Designing a minibinder against a polymerase beta nucleotidyltransferase domain

A phenylalanine sits on a helix of the target, flanked by an alanine and an isoleucine, with a cluster of aspartates nearby. This meeting of nonpolar and acidic surface is our site on a polymerase beta nucleotidyltransferase domain-containing protein from Pseudomonadota. Every structure and binding change described here comes from computation, and none is measured.

The target sequence: MPNQGGLPAIDIDARDWVEVARILHEQVPGIEVWAFGSRARHTAKPYSDLDLALITQHPLSLEQMAAITDAFATSNLPIRVDVVDRASTSDAFCQIIAKDKVVVQQAAHVDSAPSG

The starting binder, a helical protein of 79 residues: RRYRLKNLTLKDFEEMNEELKKLAEEVRENPSRDALIAFFKYLNFFGQALKRMDDEDAKRFAEFFEEYEAEALRLFKKQ

Modelled complex:
Amino acid sequence: MPNQGGLPAIDIDARDWVEVARILHEQVPGIEVWAFGSRARHTAKPYSDLDLALITQHPLSLEQMAAITDAFATSNLPIRVDVVDRASTSDAFCQIIAKDKVVVQQAAHVDSAPSG
Amino acid sequence: RRYRLKNLTLKDFEEMNEELKKLAEEVRENPSRDALIAFFKYLNFFGQALKRMDDEDAKRFAEFFEEYEAEALRLFKKQ
Repeated sequence: MPNQGGLPAIDIDARDWVEVARILHEQVPGIEVWAFGSRARHTAKPYSDLDLALITQHPLSLEQMAAITDAFATSNLPIRVDVVDRASTSDAFCQIIAKDKVVVQQAAHVDSAPSG
Repeated sequence: RRYRLKNLTLKDFEEMNEELKKLAEEVRENPSRDALIAFFKYLNFFGQALKRMDDEDAKRFAEFFEEYEAEALRLFKKQ
């Protein structure tokens, strides 16, 4: 778990971020994750959603997405976390997400690894 | 209302389409980045749900999806 990164540049309480980061690390380790929406734009209200995009190269399975969604839904977080799978998102929406993004989890590995 | 991709009915799609219409009107009246993002989030879910419908049912809603997406992109480019 990355304890050294500190609080990302989004509107979020440190306690809430610890829980979000834990879930992301457990569910999608090594996948780059972006925050977007009001918390990334610093226009959030106290109970605004946290909007996250998983920067995938191939669509996640329905089962993987359900597991991620369920992990957030069963957490003690006081805010709703909405997760989108970038590989499943239209080019138009990708442009909007990218415009205001804040990277909140780094990719662990380059996607073009030569293993066959 | 909160939807899951499993077990969506035609009634659920009709409700989602009415909500999309409301969101589109809100964006047209008061275009903002936050409003566009809310509209696109809902539209993205709608599009993913359409992929799970059989082809005949999907045709009823695919034209609405295409119209909404084209309009949202046009409004975003004005930002």

The phenylalanine is the target's F93, and its neighbors are A92 and I96. The binder faces them with its second and third helices, while its K41 reaches the target's D49, D51 and D82. Each mutant is made from the running best and compared with it, and every change is to the binder.

With F40->L, predicted binding holds about steady. On the second helix, F40 lies against the target's A92, F93 and I96. The smaller leucine keeps F93 and I96 but lets go of A92, and the binder's L36 now meets I96. An aromatic ring appears unnecessary here. The starting design remains the running best.

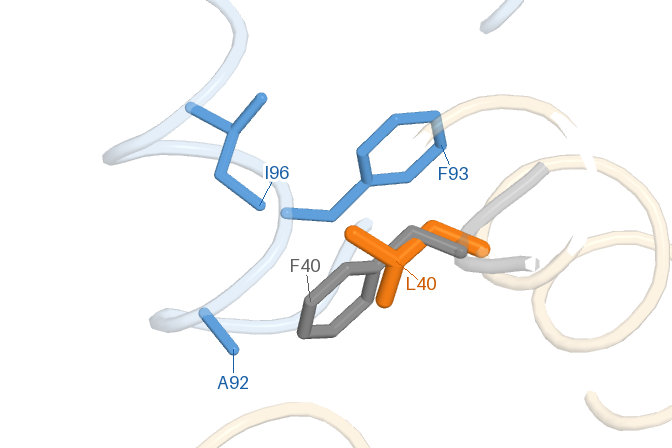
F40->L beside the target's A92, F93 and I96, with the old side chain gray, the new one orange and target residues blue. Each close-up shows one of several predicted models, with close polar atoms joined by dashes; the text follows the consensus of the predictions, so the two can differ.

For the mutant combining R33->H, K41->R and F76->Y, predicted affinity falls. On the second helix, H33 hydrogen-bonds to the target's R41 but gives up the salt bridge to D100. The new arginine at binder position 41 still pairs with D51 and D82, yet loses D49 and F93. On the third helix, Y76 trades packing on Q95 for a hydrogen bond to D100. The lost pairings may outweigh the new bonds, but no single change can be blamed, and none is kept.

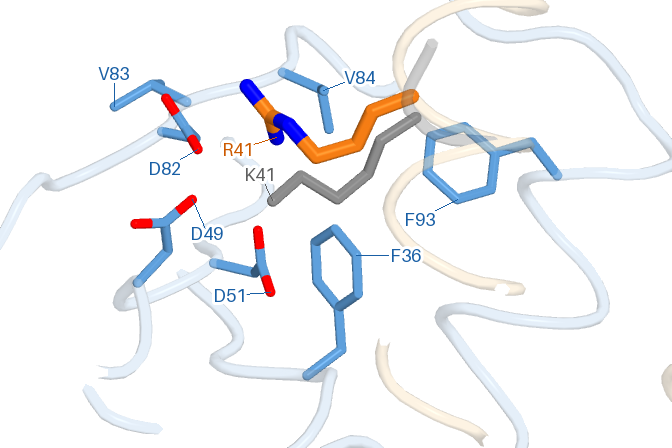
K41->R among target residues including D49, D51, D82 and F93.

The change I37->H seems to hurt binding in the model. I37, on the second helix, rests on the target's F36, G37 and I96, and histidine keeps F36 and G37 while losing I96. A polar ring probably suits this nonpolar spot less well than a branched hydrocarbon. Isoleucine stays.

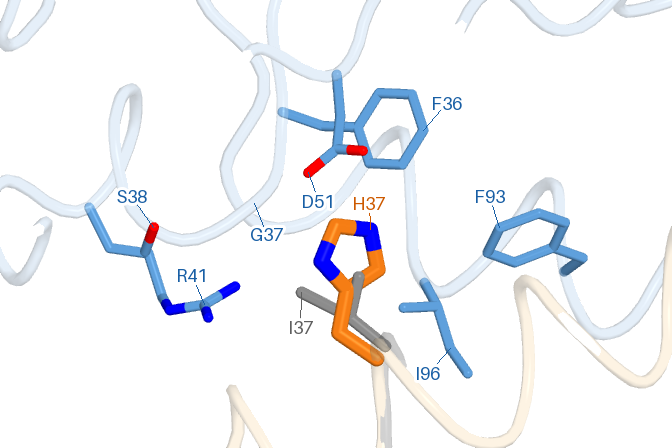
I37->H near the target's F36, G37 and I96.

With A72->M, predicted binding improves. Neither residue makes a steady target contact from this third-helix position. Elsewhere, the binder's R2 moves away from the like-charged target R80, and its R4 loses a salt bridge to D70. These contacts do not clearly explain the gain. The mutant becomes the running best.

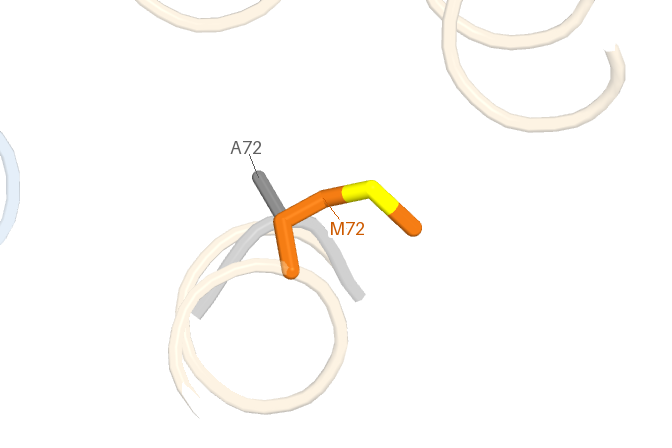
A72->M, with no target residue close enough to be drawn.

For the mutant carrying F40->G and E66->K, predicted affinity rises. Glycine only grazes the target's F93, where phenylalanine covered A92, F93 and I96. However, the binder's M72 now settles on A92 and F93, and its L36 on I96. Removing the ring plausibly makes room for these neighbors. Position 66, on the third helix, has no steady target contact either way, though its charge reversal could still contribute. Both changes pass into the running best.

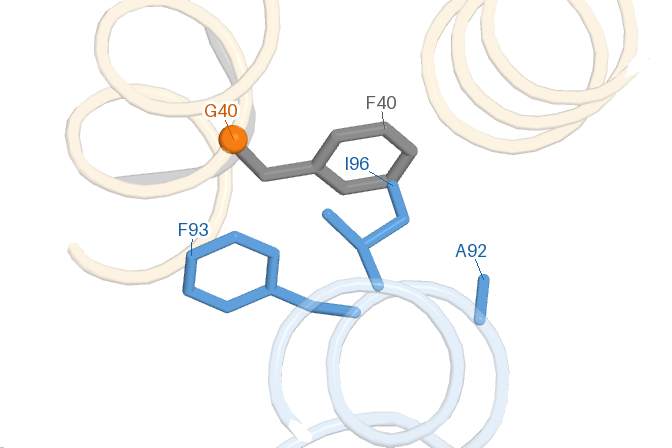
F40->G facing the target's A92, F93 and I96.

Together, E29->K, R52->V and E69->D seem to help binding in the model. Position 29, on the first helix, stays clear of the target. On the second helix, V52 gives up the arginine's faint contact with the target's L62. On the third, the shorter D69 preserves the hydrogen bond to S90 but no longer lies against A92. The contacts offer no evident reason for the gain, and the credit cannot be divided. All three enter the running best.

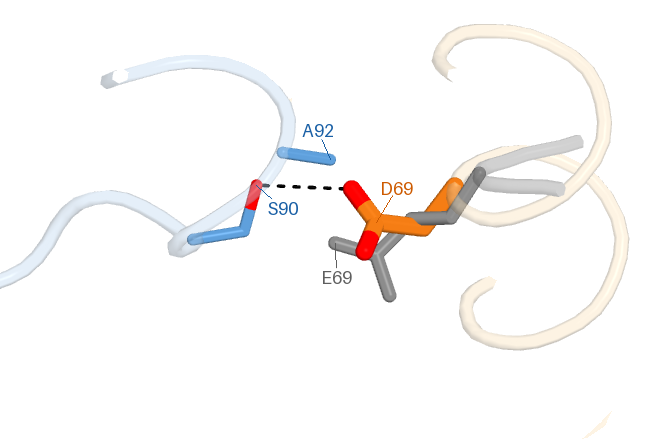
E69->D next to the target's S90 and A92.

With R33->K and G40->I, predicted binding weakens sharply. Lysine keeps the arginine's packing on the target's R41 and its salt bridge to D100. I40 reaches F93 and I96, while the binder's K41 loses F93. Bulk at position 40 was acceptable before M72 arrived, so isoleucine may be crowding a space now shared with other side chains, though the change at 33 is not cleared. Neither is kept.

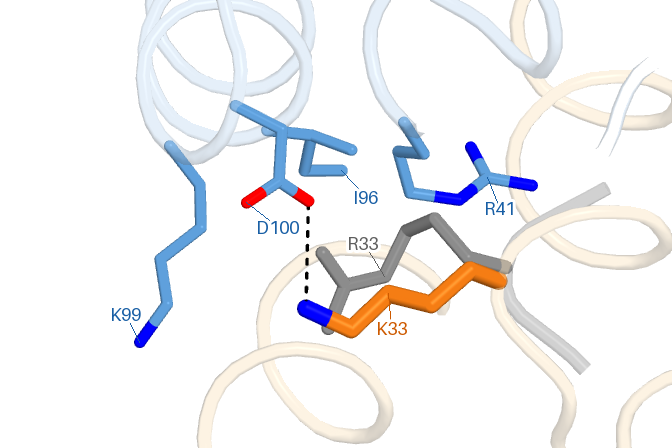
R33->K beside the target's R41, I96, K99 and D100.

For the R2->S mutant, predicted affinity stays roughly level. R2, in the binder's opening loop, sits near the target's R80, and serine removes that pairing of positive charges while scarcely brushing R80. The binder's K41 also picks up F36. Any repulsion at this edge seems to cost little, and R2 stays.

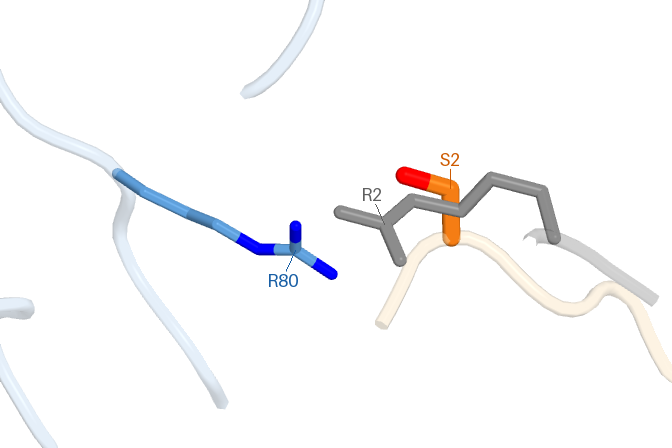
R2->S near the target's R80, with the old binder laid onto the new pose.

The pair R33->M and A38->D seems not to matter for modelled binding. Methionine loses the salt bridge to the target's D100, but it also ends the charge clash with the target's R41 and lies along both R41 and K99. Those effects may cancel. The binder's position 38, on the second helix, has no steady target contact before or after. The running best is unchanged.

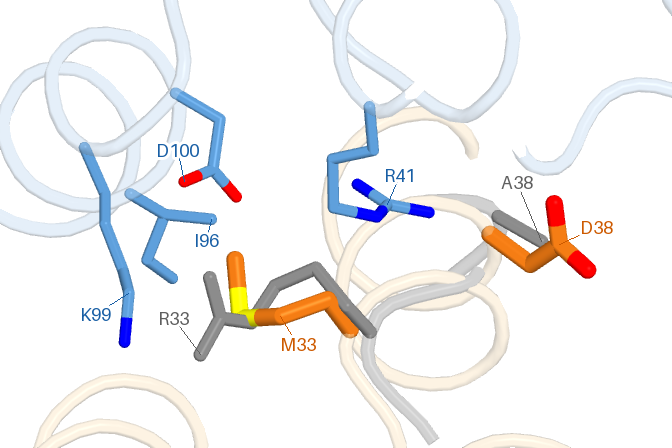
R33->M and A38->D, with the target's R41, I96, K99 and D100.

With L5->I, G40->Y and D69->G, predicted binding weakens greatly. The model cannot place this mutant with confidence, so there are no new contacts to read. In the running best, the loop residue L5 grazes the target's L62, G40 sits by F93, and D69 hydrogen-bonds to S90. Tyrosine may overfill the space by F93, and glycine at 69 cannot make a side-chain hydrogen bond and may loosen its helix. The mutant is set aside.

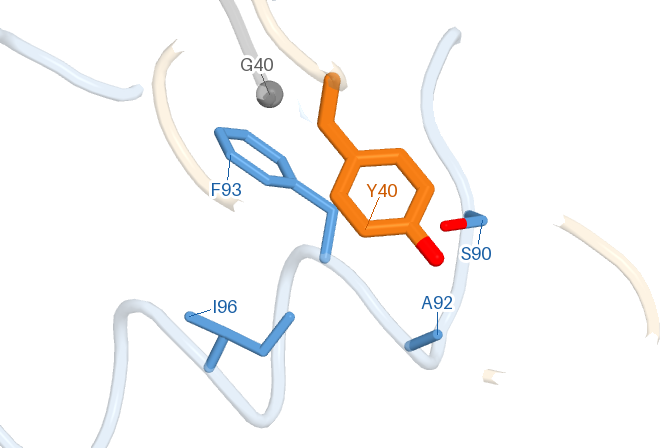
G40->Y with the target's S90, A92, F93 and I96.

For the D34->E mutant, predicted affinity is about level. D34, on the second helix, forms a salt bridge with the target's R41, whereas the longer glutamate loses it and only skims S38. An exposed ion pair competes with water, which may be why it is so cheaply lost. D34 stays.

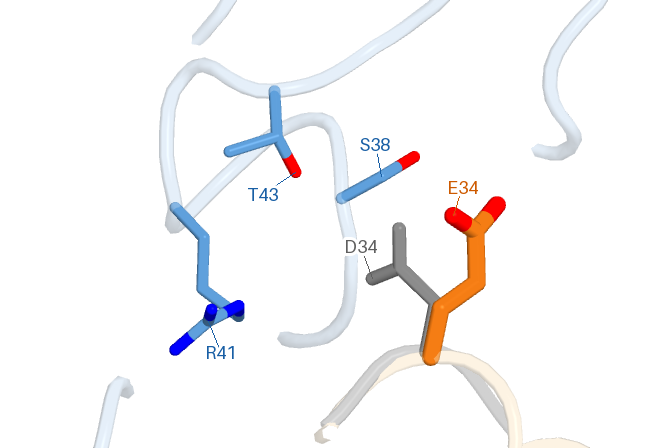
D34->E beside the target's S38, R41 and T43.

The pair L73->Y and K77->I seems to hurt modelled binding badly. On the third helix, L73 rests on the target's A92 and K77 hydrogen-bonds to Q95, and neither replacement holds a steady contact. The losses spread: the binder's D69 parts from S90, its N44 from F93, and its K41 stops packing against D82. New contacts from R33 to I96 and K99 do not compensate. The binder probably sits differently once this helix loses its hold, and both changes are dropped.

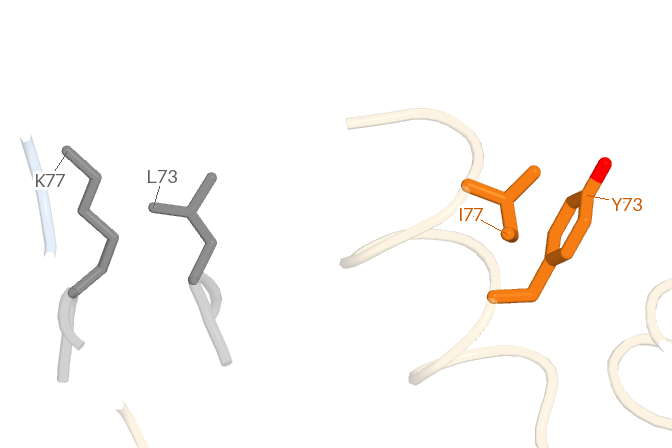
L73->Y and K77->I, with the old binder laid onto the new pose and no target residue near enough to draw.

With F76->H, predicted binding holds roughly steady. Histidine still lies on the target's I96 and K99, though no longer on Q95, and the binder's R33 gains a hydrogen bond to the I96 backbone. This partly polar surface seems to accept a smaller, more polar ring. The running best keeps F76.

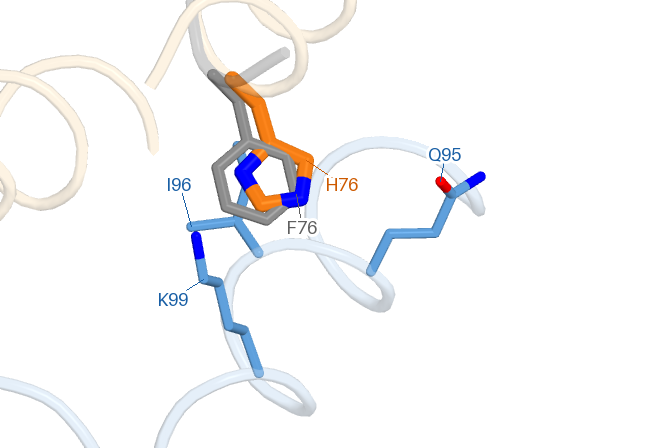
F76->H against the target's Q95, I96 and K99.

For the G40->D mutant, predicted affinity falls steeply. No reliable bound arrangement emerges, and this time position 40 alone is responsible. Aspartate would put a charge next to the target's F93, where glycine makes only light contact. Stripping water from a carboxylate without giving it a partner is costly, which is a likely explanation. Glycine stays.

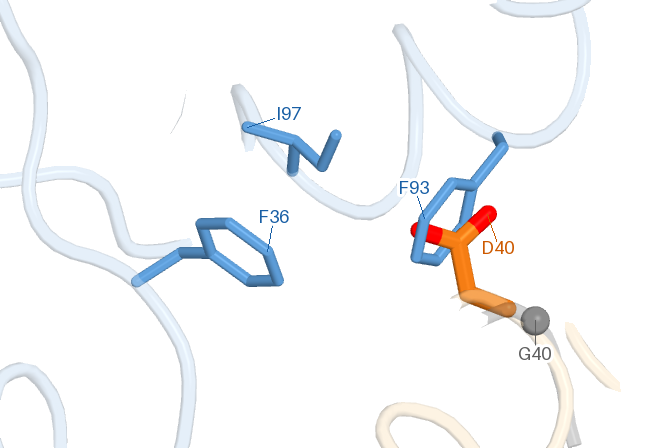
G40->D with the target's F36, F93 and I97, the mutant laid onto the earlier design's pose.

The change R2->N seems to make little difference to modelled binding. Asparagine has no steady target contact, and the binder's Y3 leans on the target's R80 instead. As with serine, removing the like charge brings no clear benefit, so R2 is retained.

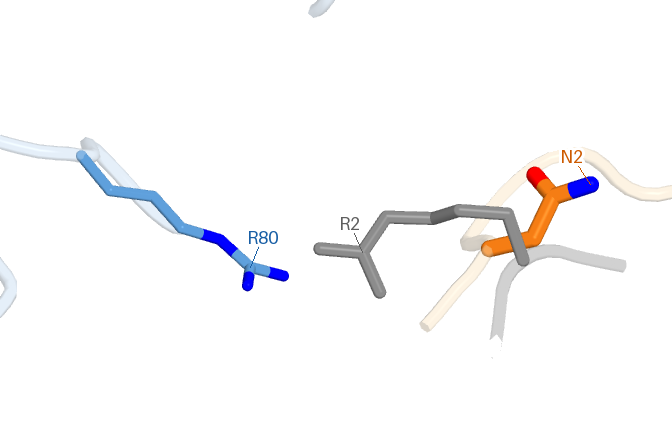
R2->N near the target's R80.

With I37->V and K41->N, predicted binding holds about steady. Valine keeps the isoleucine's contacts with the target's F36 and G37. Asparagine surrenders the salt bridges to D49, D51 and D82, but hydrogen-bonds to D51 and sits against F36 and F93, while the binder's R4 regains its salt bridge to D70. These gains may offset the loss, so a charge at binder position 41 looks less essential than its contacts suggest. Neither change is kept.

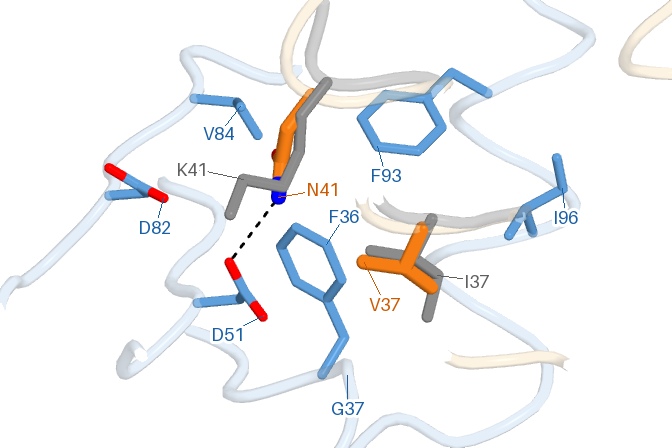
K41->N and I37->V among target residues including F36, G37, D51, D82 and F93.

For the mutant with D34->E, I37->R and K51->I, predicted affinity drops far below that of the running best. The model finds no placement it can trust. D34->E was tolerated alone, so suspicion falls on the other second-helix changes. The binder's K51 only grazes the target's S88, whereas I37 rests on F36 and G37, a poor setting for a long, charged arginine. That makes I37->R the likelier cause, although it is not isolated. The mutant is discarded.

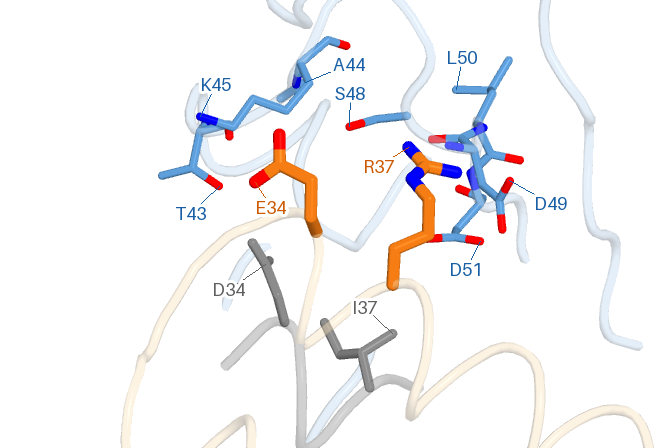
I37->R and D34->E near target residues including T43, D49 and D51, the mutant laid onto the earlier design's pose.

The overall best design carries E29->K, F40->G, R52->V, E66->K, E69->D and A72->M. It is predicted to bind far better than the start, with a confidently modelled interface.

Its sequence: RRYRLKNLTLKDFEEMNEELKKLAEEVRKNPSRDALIAFGKYLNFFGQALKVMDDEDAKRFAEFFKEYDAEMLRLFKKQ

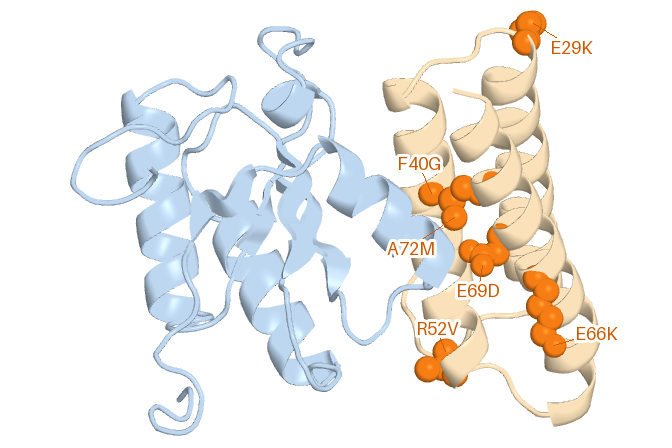
The whole final complex, with the target pale blue, the binder pale orange and side chains that differ from the start as orange spheres.

The predictions favor a binder that covers the target's A92, F93 and I96 with well-fitted nonpolar side chains. Methionine at binder position 72 spans that patch, supported by L36 and L73, with glycine at 40 apparently leaving room. Position 37 favors a branched hydrocarbon, isoleucine or valine, against the target's F36 and G37, and position 76 accepts phenylalanine or histidine over I96 and K99.

Around this core, the favored design hydrogen-bonds from its D69 to the target's S90, from K77 to Q95, and from Q48 to the backbone of S88. Binder position 41 offers a hydrogen-bond donor to the target's D51 while touching F93, as both lysine and asparagine can. The salt bridges from the binder's R33 and D34 look negotiable, and position 2 is permissive. The predictions argue against aspartate at 40, probably against bulk there once M72 is present, against polar or charged residues at 37, and against giving up L73 and K77 together.